The target was a DUF551 domain-containing protein from Eubacteriales.

Target sequence: MEKFKETKEDGRWIPVAEGMPQKNCLYLITYENASGRHSDAAFYDPDPGAWFWDEEETQKVQRKILAWRPLPAPYQPEQ

Starting antibody Fv, with heavy (HC) and light (LC) chains each numbered sequentially: VH: QVQLQESGPGLVKPSQTLSLTCTVSAYTITEDDSINWIRQHPGKGLEWIGYILYDGDTFYNPSLKSRVTISRDTSKNQFSLKLSSVTAADTAVYYCARNNQKEKETSWGQGTTLTVSS VL: DIQMTQSPSSLSASVGDRVTITCRASQNIRKYLAWYQQKPGKVPKPLIYSASTLQSGVPSRFSGSGSGTDFTLTISSLQPEDVATYFCHQFVGFSQTFGAGTKLELK

This is the structural model for those sequences.
């Protein structure tokens, strides 16, 4: 009997060329600079269709976003 | 006081590649800055060409992106614009401008005129 | 691509008049709009950042308002040195666009 079920995301990144998020919330993102590829978190607002570092949308993301994914499910301790 | 200064050849022939330089002085560019290239055709409005970030990440106007390259020379605090296959339609005053969203501030260079003529 | 519609394209006003210039964005740009003043033969001068933030050295008779799609630049009491062309500029996303400009002249 399998009693443990994984609630984590499958880890798949969604390239921006394949589509953008549909909800205004926080996502994990991938960007690239001279030192390589990096992950971070940013908010996406479908209207106006832009990324922001803050929920208040006062600091727009000015760098290219390569890919995104939903946040993983919250930590759930075993019972 | 941020100072930006454009320089370039003034005149290029059709089909050549124009090359312009923006020198930023009295300021060290940060991650909150973008260096923008903007042009203004004779007697007309402003057209955004693209921008470059401190670390070299670039964005271009879709109407120009097949012909434009913006780059950075970190050793000289200089940014360059190259526009290939020019025509008379590329005759304009070219500006570089710094935009800082944290300081909520924009600074423009004086502009440099580029004429495309045979 | 976000289109910026500026109106009017030109206007004449007298010294002391209240002048209002508008920009309409084709989609929501929040407050990511700037205003510029350009006098003949000169570089555009920044006036307003993020719809309403007055830039350093800009006289207090200039003000900006609006959010979303409709934005206004106001000159509370026109001065002779305010004769210029005024541009709006959206920068909400990666691609940026300018309004076509409003030419302001004295009567």
């Amino acid at each position: 009997m399998e009693k443990f079920k994984e609630t984590k995301e499958d880890g798949r990144w969604i390239p921006v060329a394949e589509g953008m998020p549909q909800k205004n919330c926080l996502y994990l993102i991938t960007y690239e600079n001279a030192s390589g590829r990096h992950s971070d978190a940013a908010f996406y607002d479908p209207d106006p269709g832009a990324w922001f570092w803050d929920e208040e949308e006062t600091q727009k993301v000015q760098r290219k976003i390569l890919a995104w994914r939903p946040l993983p499910a919250p930590y759930q301790p075993e019972q | 006081q941020v100072q930006l200064q454009e320089s370039g050849p003034g005149l290029v022939k059709p089909s050549q590649t124009l090359s312009l330089t923006c020198t930023v002085s009295a300021y060290t560019i940060t991650e909150d800055d973008s260096i923008n290239w903007i042009r203004q055709h004779p007697g007309k409005g402003l057209e955004w060409i693209g921008y470059i970030l401190y670390d070299g990440d670039t964005f271009y106007n879709p109407s120009l992106k097949s012909r434009v390259t913006i780059s950075r020379d970190t050793s000289k605090n200089q940014f360059s614009l190259k526009l290939s296959s020019v025509t008379a339609a590329d005759t304009a005053v070219y500006y570089c401008a710094r935009n800082n969203q944290k300081e909520k501030e924009t600074s423009w260079g004086q502009g440099t005129t580029l004429t495309v003529s045979s | 691509d976000i289109q910026m519609t500026q109106s009017p394209s030109s206007l004449s006003a007298s010294v002391g008049d209240r002048v209002t210039i508008t920009c309409r964005a084709s989609q929501n740009i929040r407050k990511y709009l700037a205003w510029y003043q350009q006098k003949p033969g000169k570089v555009p001068k920044p006036l307003i950042y993020s719809a309403s933030t007055l830039q350093s050295g800009v006289p207090s008779r200039f003000s900006g308002s609006g959010s979303g799609t409709d934005f206004t630049l106001t000159i509370s009491s026109l001065q002779p040195e305010d004769v210029a062309t005024y541009f709006c500029h959206q920068f909400v996303g990666f691609s940026q666009t300018f309004g076509a400009g409003t030419k302001l002249e004295l009567k």

All structures and binding changes here were computed, and none was measured in the lab.

Round 1 changed HC aspartate 57 to tyrosine and LC phenylalanine 91 to tyrosine. Asp57 had formed a salt bridge with target Arg63 and a hydrogen bond to the backbone of Lys64, while the Phe91 backbone bonded to target Lys60. The pair scored level with the parent sequence, the best design so far, and was not kept. Both hydrogen bonds survived and Tyr57 lay against Arg63, so that salt bridge appeared dispensable.

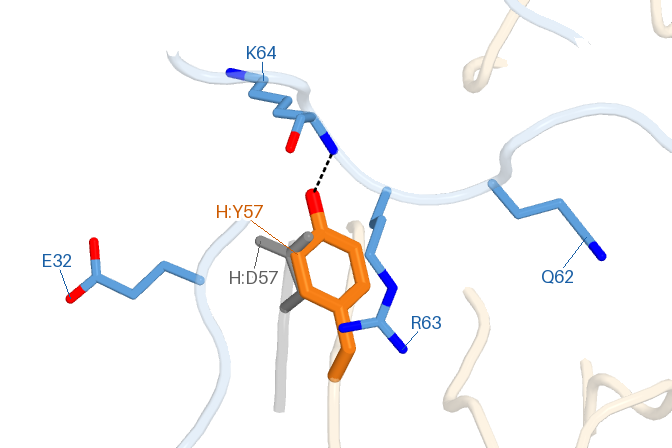
HC aspartate 57 to tyrosine near target Glu32, Gln62, Arg63 and Lys64, with the old side chain gray, the new one orange and the target blue. Throughout, dashed lines are the polar contacts of just the one model drawn; a bond that most other predictions lack is treated as absent in the text.

Round 2 took HC phenylalanine 59 to threonine, in CDR-H2, where the ring had rested against target Gln62, Arg63 and Lys64. The variant was far less likely to bind, by the model, which could not place it reliably. Threonine was probably too small to cover the aliphatic stems of those long side chains.

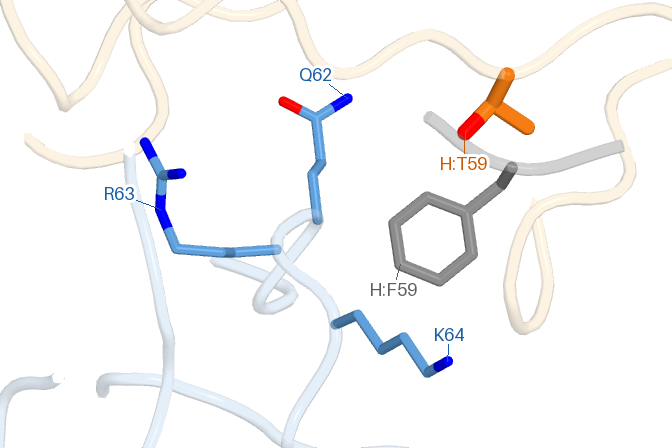
HC phenylalanine 59 to threonine, with target Gln62, Arg63 and Lys64.

Round 3 paired HC phenylalanine 59 to lysine, at that same patch, with LC glutamine 96 to histidine, where there had been no lasting contact. It scored far below the parent sequence and gave no dependable complex. A positive charge beside target Arg63 and Lys64 was a plausible liability, though the replacements were not separated.

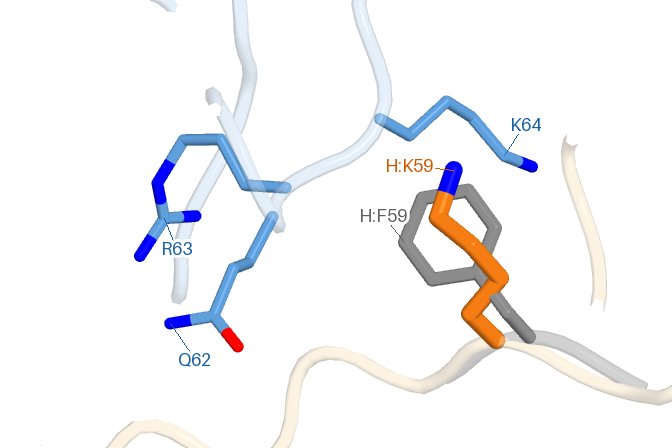
HC phenylalanine 59 to lysine, overlaid on the earlier pose beside target Gln62, Arg63 and Lys64.

In round 4, LC phenylalanine 94 to tyrosine altered a CDR-L3 ring that leaned on target Gln62 and Arg63. This was predicted to bind more tightly and became the parent sequence. Tyr94 stayed against Gln62 and hydrogen-bonded to the Arg63 backbone, suggesting that the added hydroxyl had found a partner. LC Tyr32 also gained a bond to the target Thr58 backbone, while HC Asp57 lost its salt bridge.

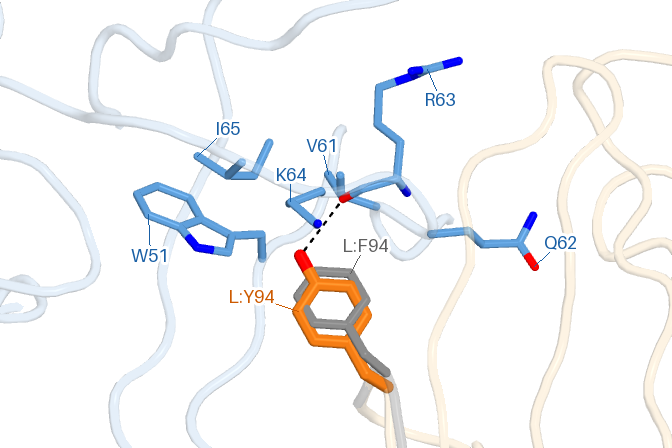
LC phenylalanine 94 to tyrosine, with target Trp51 and Val61 through Ile65.

Next door, round 5 changed LC glycine 93 to serine. The glycine backbone had hydrogen-bonded to target Lys60. The result was far inferior by the score, with no trustworthy pose. The loop may have needed a backbone shape that glycine adopts easily, or had no room for a side chain.

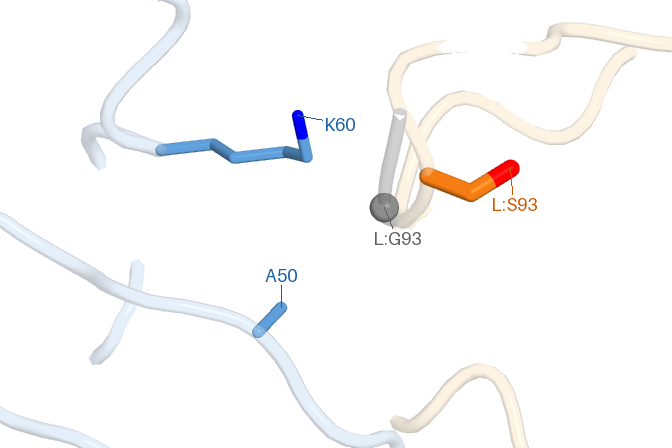
LC glycine 93 to serine, with target Ala50 and Lys60.

Round 6 combined LC arginine 30 to histidine with LC valine 92 to tryptophan. Arg30 had made salt bridges with target Asp45 and Glu57, and Val92 had touched target Pro48 and Phe52. The design was predicted to bind much more weakly, and its placement was uncertain. Tryptophan may have overfilled the hydrophobic patch, but the histidine could also have contributed.

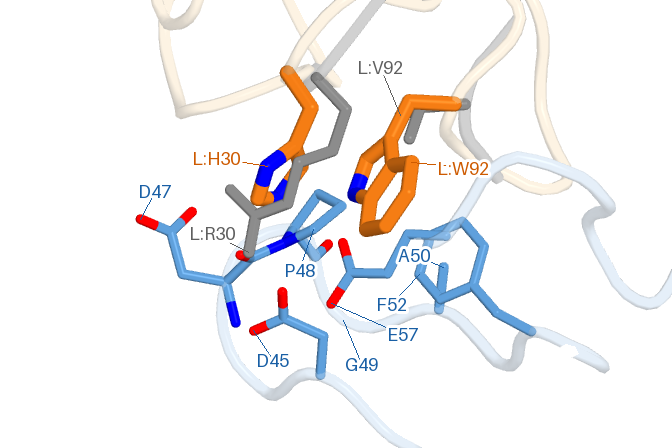
LC valine 92 to tryptophan and arginine 30 to histidine, overlaid on the earlier pose near target Asp45, Pro48, Phe52 and Glu57.

The replacement in round 7 was LC phenylalanine 91 to proline, at a residue whose backbone bonded to target Lys60. It scored below the parent sequence. Pro91 only grazed Lys60, and LC Tyr32 lost its bonds to the backbone of target Thr58 and Gln59. Proline's constrained ring probably reshaped CDR-L3, at a cost that new contacts to target Gln62 and Asp45 did not repay.

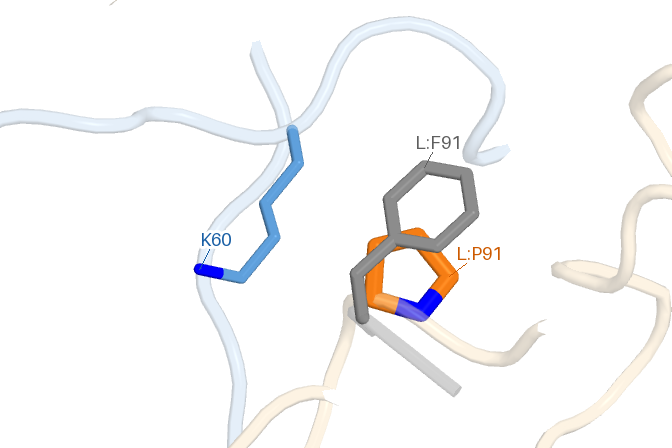
LC phenylalanine 91 to proline, with target Lys60.

Round 8 made LC tyrosine 32 to phenylalanine and LC valine 92 to leucine. Tyr32 had lain against target Phe52 and the Glu57 to Lys60 loop, hydrogen-bonding along the loop's backbone, while Val92 met target Pro48 and Phe52. The pair was superior by the score and became the parent sequence. Phe32 covered that surface without the hydrogen bonds. Leu92 kept valine's partners and also reached Lys60, through packing and a backbone hydrogen bond, while LC Phe91 lost its bond to that lysine. A fuller nonpolar fit may have helped, though neither replacement was tested alone.

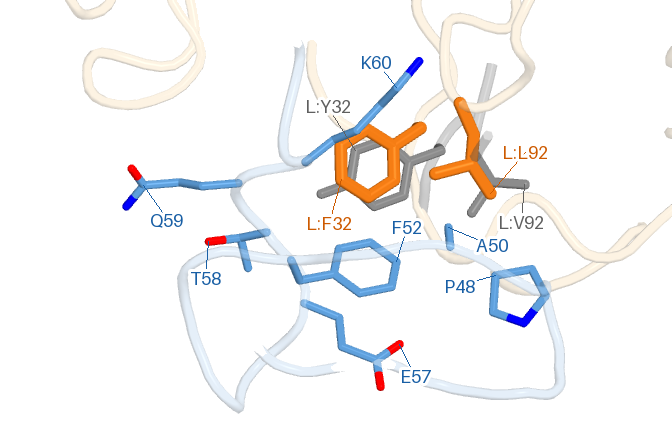
LC tyrosine 32 to phenylalanine and valine 92 to leucine, with target Pro48, Ala50, Phe52 and Glu57 through Lys60.

Round 9 tried HC threonine 106 to tyrosine and LC tyrosine 94 to phenylalanine. Neither old residue held a consistent contact in this parent sequence. The variant scored about the same and was set aside. Tyr106 stayed off the target, and Phe94 settled against target Gln62 and Arg63. The hydroxyl at LC 94 seemed to matter less in this background.

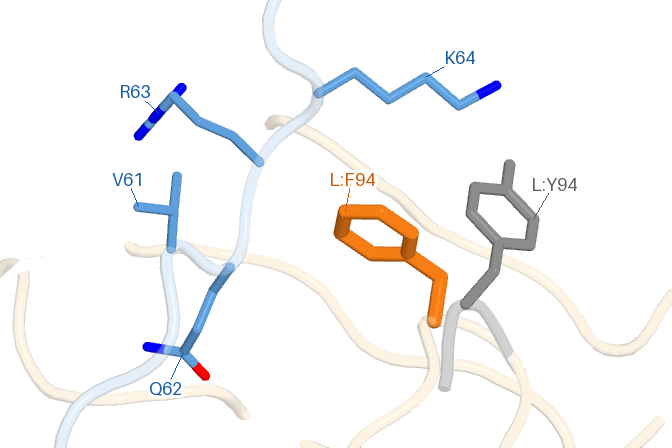
LC tyrosine 94 to phenylalanine, with target Val61 through Lys64.

In round 10, HC phenylalanine 59 to leucine accompanied LC leucine 92 to asparagine. The former had covered target Gln62 through Lys64, and the latter target Pro48, Phe52 and Lys60. By the model, binding became far less likely, and no clear pose emerged. Losing the flat ring, putting a polar amide on a nonpolar patch, or both could have been responsible.

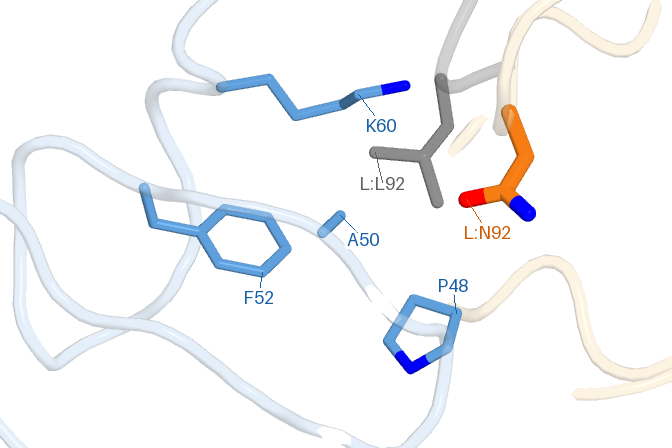
LC leucine 92 to asparagine, with target Pro48, Ala50, Phe52 and Lys60.

Round 11 changed HC aspartate 32 to glycine and LC phenylalanine 32 to tyrosine. The aspartate had only brushed target Gln62, whereas the ring lay across target Phe52 and Glu57 through Lys60. Predicted binding was essentially unchanged, so the parent sequence stood. Gly32 remained marginal, and Tyr32 restored the bonds to the loop's backbone. The ring apparently mattered more than its hydroxyl.

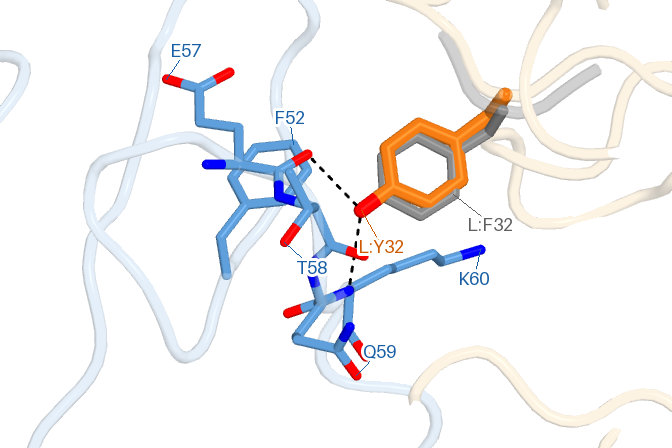
LC phenylalanine 32 to tyrosine, with target Phe52 and Glu57 through Lys60.

Round 12 brought HC asparagine 99 to serine and LC leucine 92 to phenylalanine. Asn99 had skimmed target Gln62, and Leu92 had sat against target Pro48, Phe52 and Lys60. This design scored far below the parent sequence. Ser99 made no stable contact, Phe92 traded Phe52 for Ala50, and LC Gly93 lost its bond to Lys60. The bulkier ring may have displaced CDR-L3, although an effect of the serine could not be excluded.

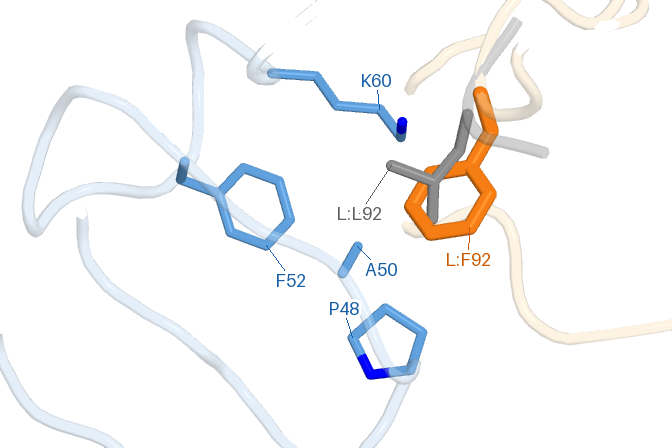
LC leucine 92 to phenylalanine, with target Pro48, Ala50, Phe52 and Lys60.

Round 13 tested LC phenylalanine 32 to asparagine, at the CDR-L1 ring spanning target Phe52 and Glu57 through Lys60. It was predicted to bind far more weakly. Asn32 made only a hydrogen bond to the Glu57 backbone, and LC Leu92 and Gly93 lost contacts with Lys60. A small amide presumably could not stand in for the broad aromatic face.

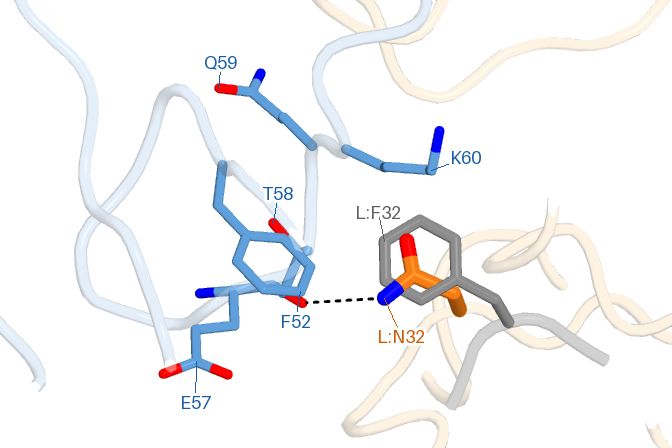
LC phenylalanine 32 to asparagine, with target Phe52 and Glu57 through Lys60.

Round 14 replaced that same ring, taking LC phenylalanine 32 to lysine. The variant was far inferior by the score and could not be positioned with confidence. Although target Glu57 offered an opposite charge, lysine lacked a flat surface and may have been repelled by target Lys60.

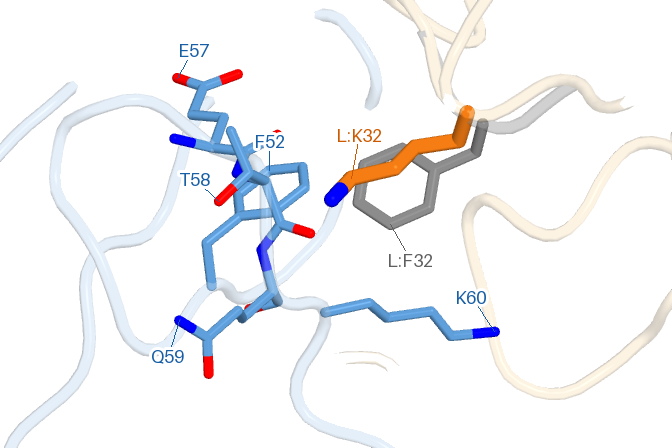
LC phenylalanine 32 to lysine, overlaid on the earlier pose by target Phe52 and Glu57 through Lys60.

In round 15, HC aspartate 55 to glutamate lengthened a CDR-H2 acid that had hydrogen-bonded to target Asn33 and formed a salt bridge with Arg63. It scored on a par with the parent sequence and was not adopted. Glu55 kept the salt bridge and touched Asn33 without the hydrogen bond, suggesting that either acid fitted.

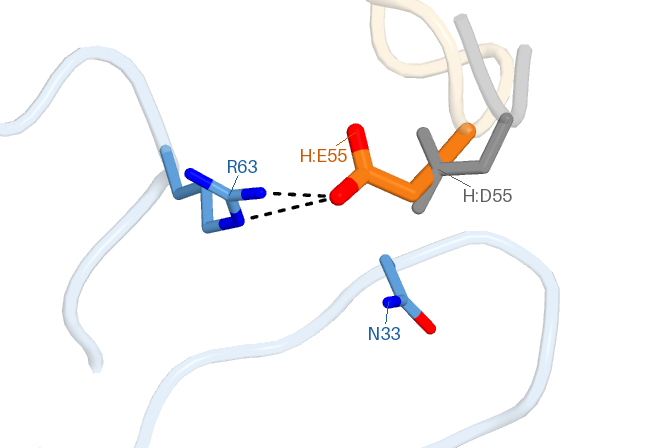
HC aspartate 55 to glutamate, with target Asn33 and Arg63.

Round 16 made HC aspartate 32 to asparagine, in CDR-H1 at the fringe of target Gln62. It was about as likely to bind, by the model, and the parent sequence stayed. Asn32 made only glancing contact with target Gln59 and Gln62, so the charge there seemed unimportant.

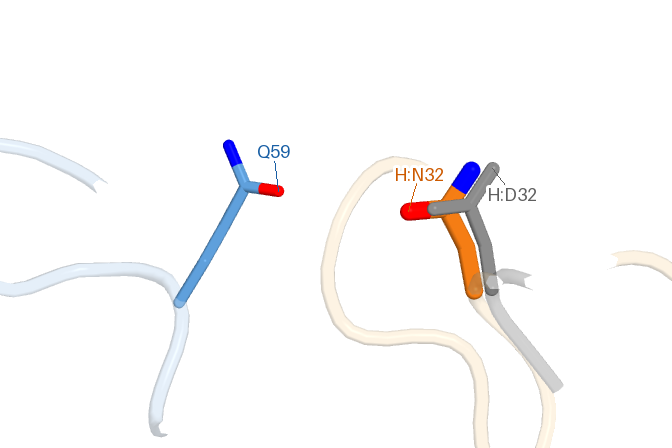
HC aspartate 32 to asparagine, with target Gln59.

Round 17 joined HC serine 34 to proline with HC phenylalanine 59 to asparagine. Ser34 had scarcely reached target Gln62, while Phe59 covered Gln62 through Lys64. The pair was inferior by the score. Asn59 retained just a faint contact with Lys64, Pro34 pressed against Gln62, and HC Glu31 and Asp32 engaged target Arg63 and Trp53, respectively. These CDR-H1 contacts may have partly offset the missing ring.

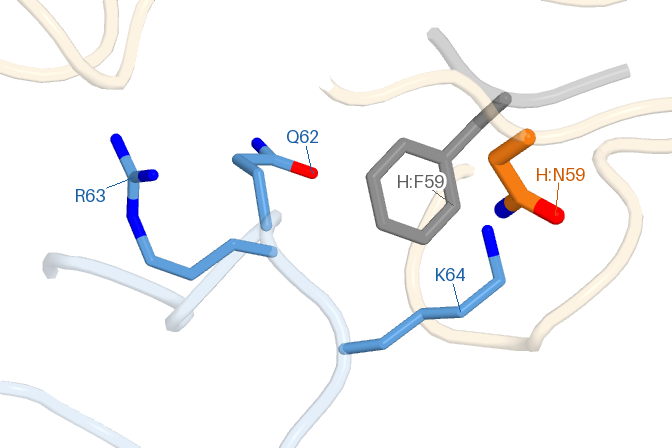
HC phenylalanine 59 to asparagine, with target Gln62, Arg63 and Lys64.

Round 18 combined HC aspartate 32 to glycine with LC arginine 30 to valine. Asp32 had lightly touched target Gln62. Arg30 had contacted target Pro48, bonded to the Glu56 backbone and formed a salt bridge with Glu57. The design was predicted to bind more tightly and was kept. Gly32 stayed peripheral, and Val30 retained only the Pro48 contact, so the contacts did not explain the gain. Glycine's neutral showing in round 11 hinted at the valine, but it had a different companion there.

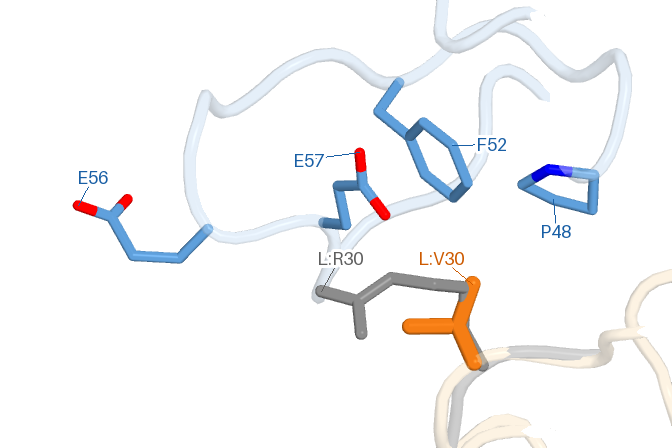
LC arginine 30 to valine, with target Pro48, Phe52, Glu56 and Glu57.

That design was the best overall and scored far above the start, with a confidently modelled interface. It carried HC Gly32 and LC Val30, Phe32, Leu92 and Tyr94.

Final sequence: VH: QVQLQESGPGLVKPSQTLSLTCTVSAYTITEGDSINWIRQHPGKGLEWIGYILYDGDTFYNPSLKSRVTISRDTSKNQFSLKLSSVTAADTAVYYCARNNQKEKETSWGQGTTLTVSS VL: DIQMTQSPSSLSASVGDRVTITCRASQNIVKFLAWYQQKPGKVPKPLIYSASTLQSGVPSRFSGSGSGTDFTLTISSLQPEDVATYFCHQFLGYSQTFGAGTKLELK

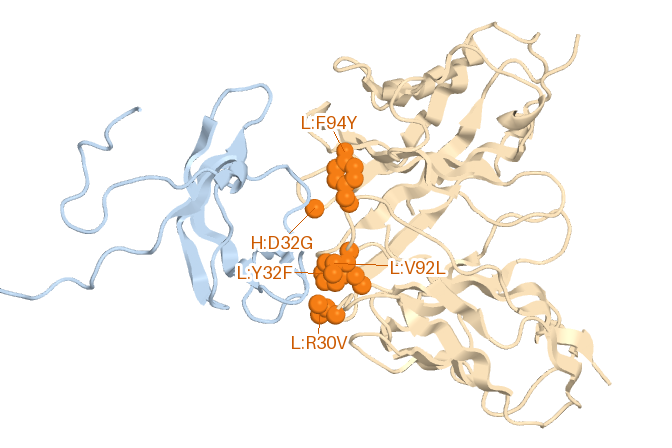
The final complex, with the target pale blue, the binder pale orange and side chains that differ from the start as orange spheres.

The predictions favored an aromatic ring at LC 32, phenylalanine or tyrosine, across target Phe52 and the Glu57 to Lys60 loop, and phenylalanine at HC 59 against target Gln62 and Arg63. They also favored a medium aliphatic residue at LC 92, with leucine reaching target Pro48, Phe52 and Lys60, and glycine at LC 93. Either ring served at LC 94 in the later background.

Around these, either acid at HC 55 paired with target Arg63. HC Tyr51, Leu53 and Gln101 and LC Asn28 also contacted the target but were never varied. The salt bridges from HC 57 and LC 30 appeared optional, and HC 32 was tolerant. The predictions argued against small or charged substitutes for the rings at LC 32 and HC 59, proline at LC 91 and serine at LC 93. Aromatic or polar residues at LC 92 also fared poorly, though they were only tried alongside other replacements.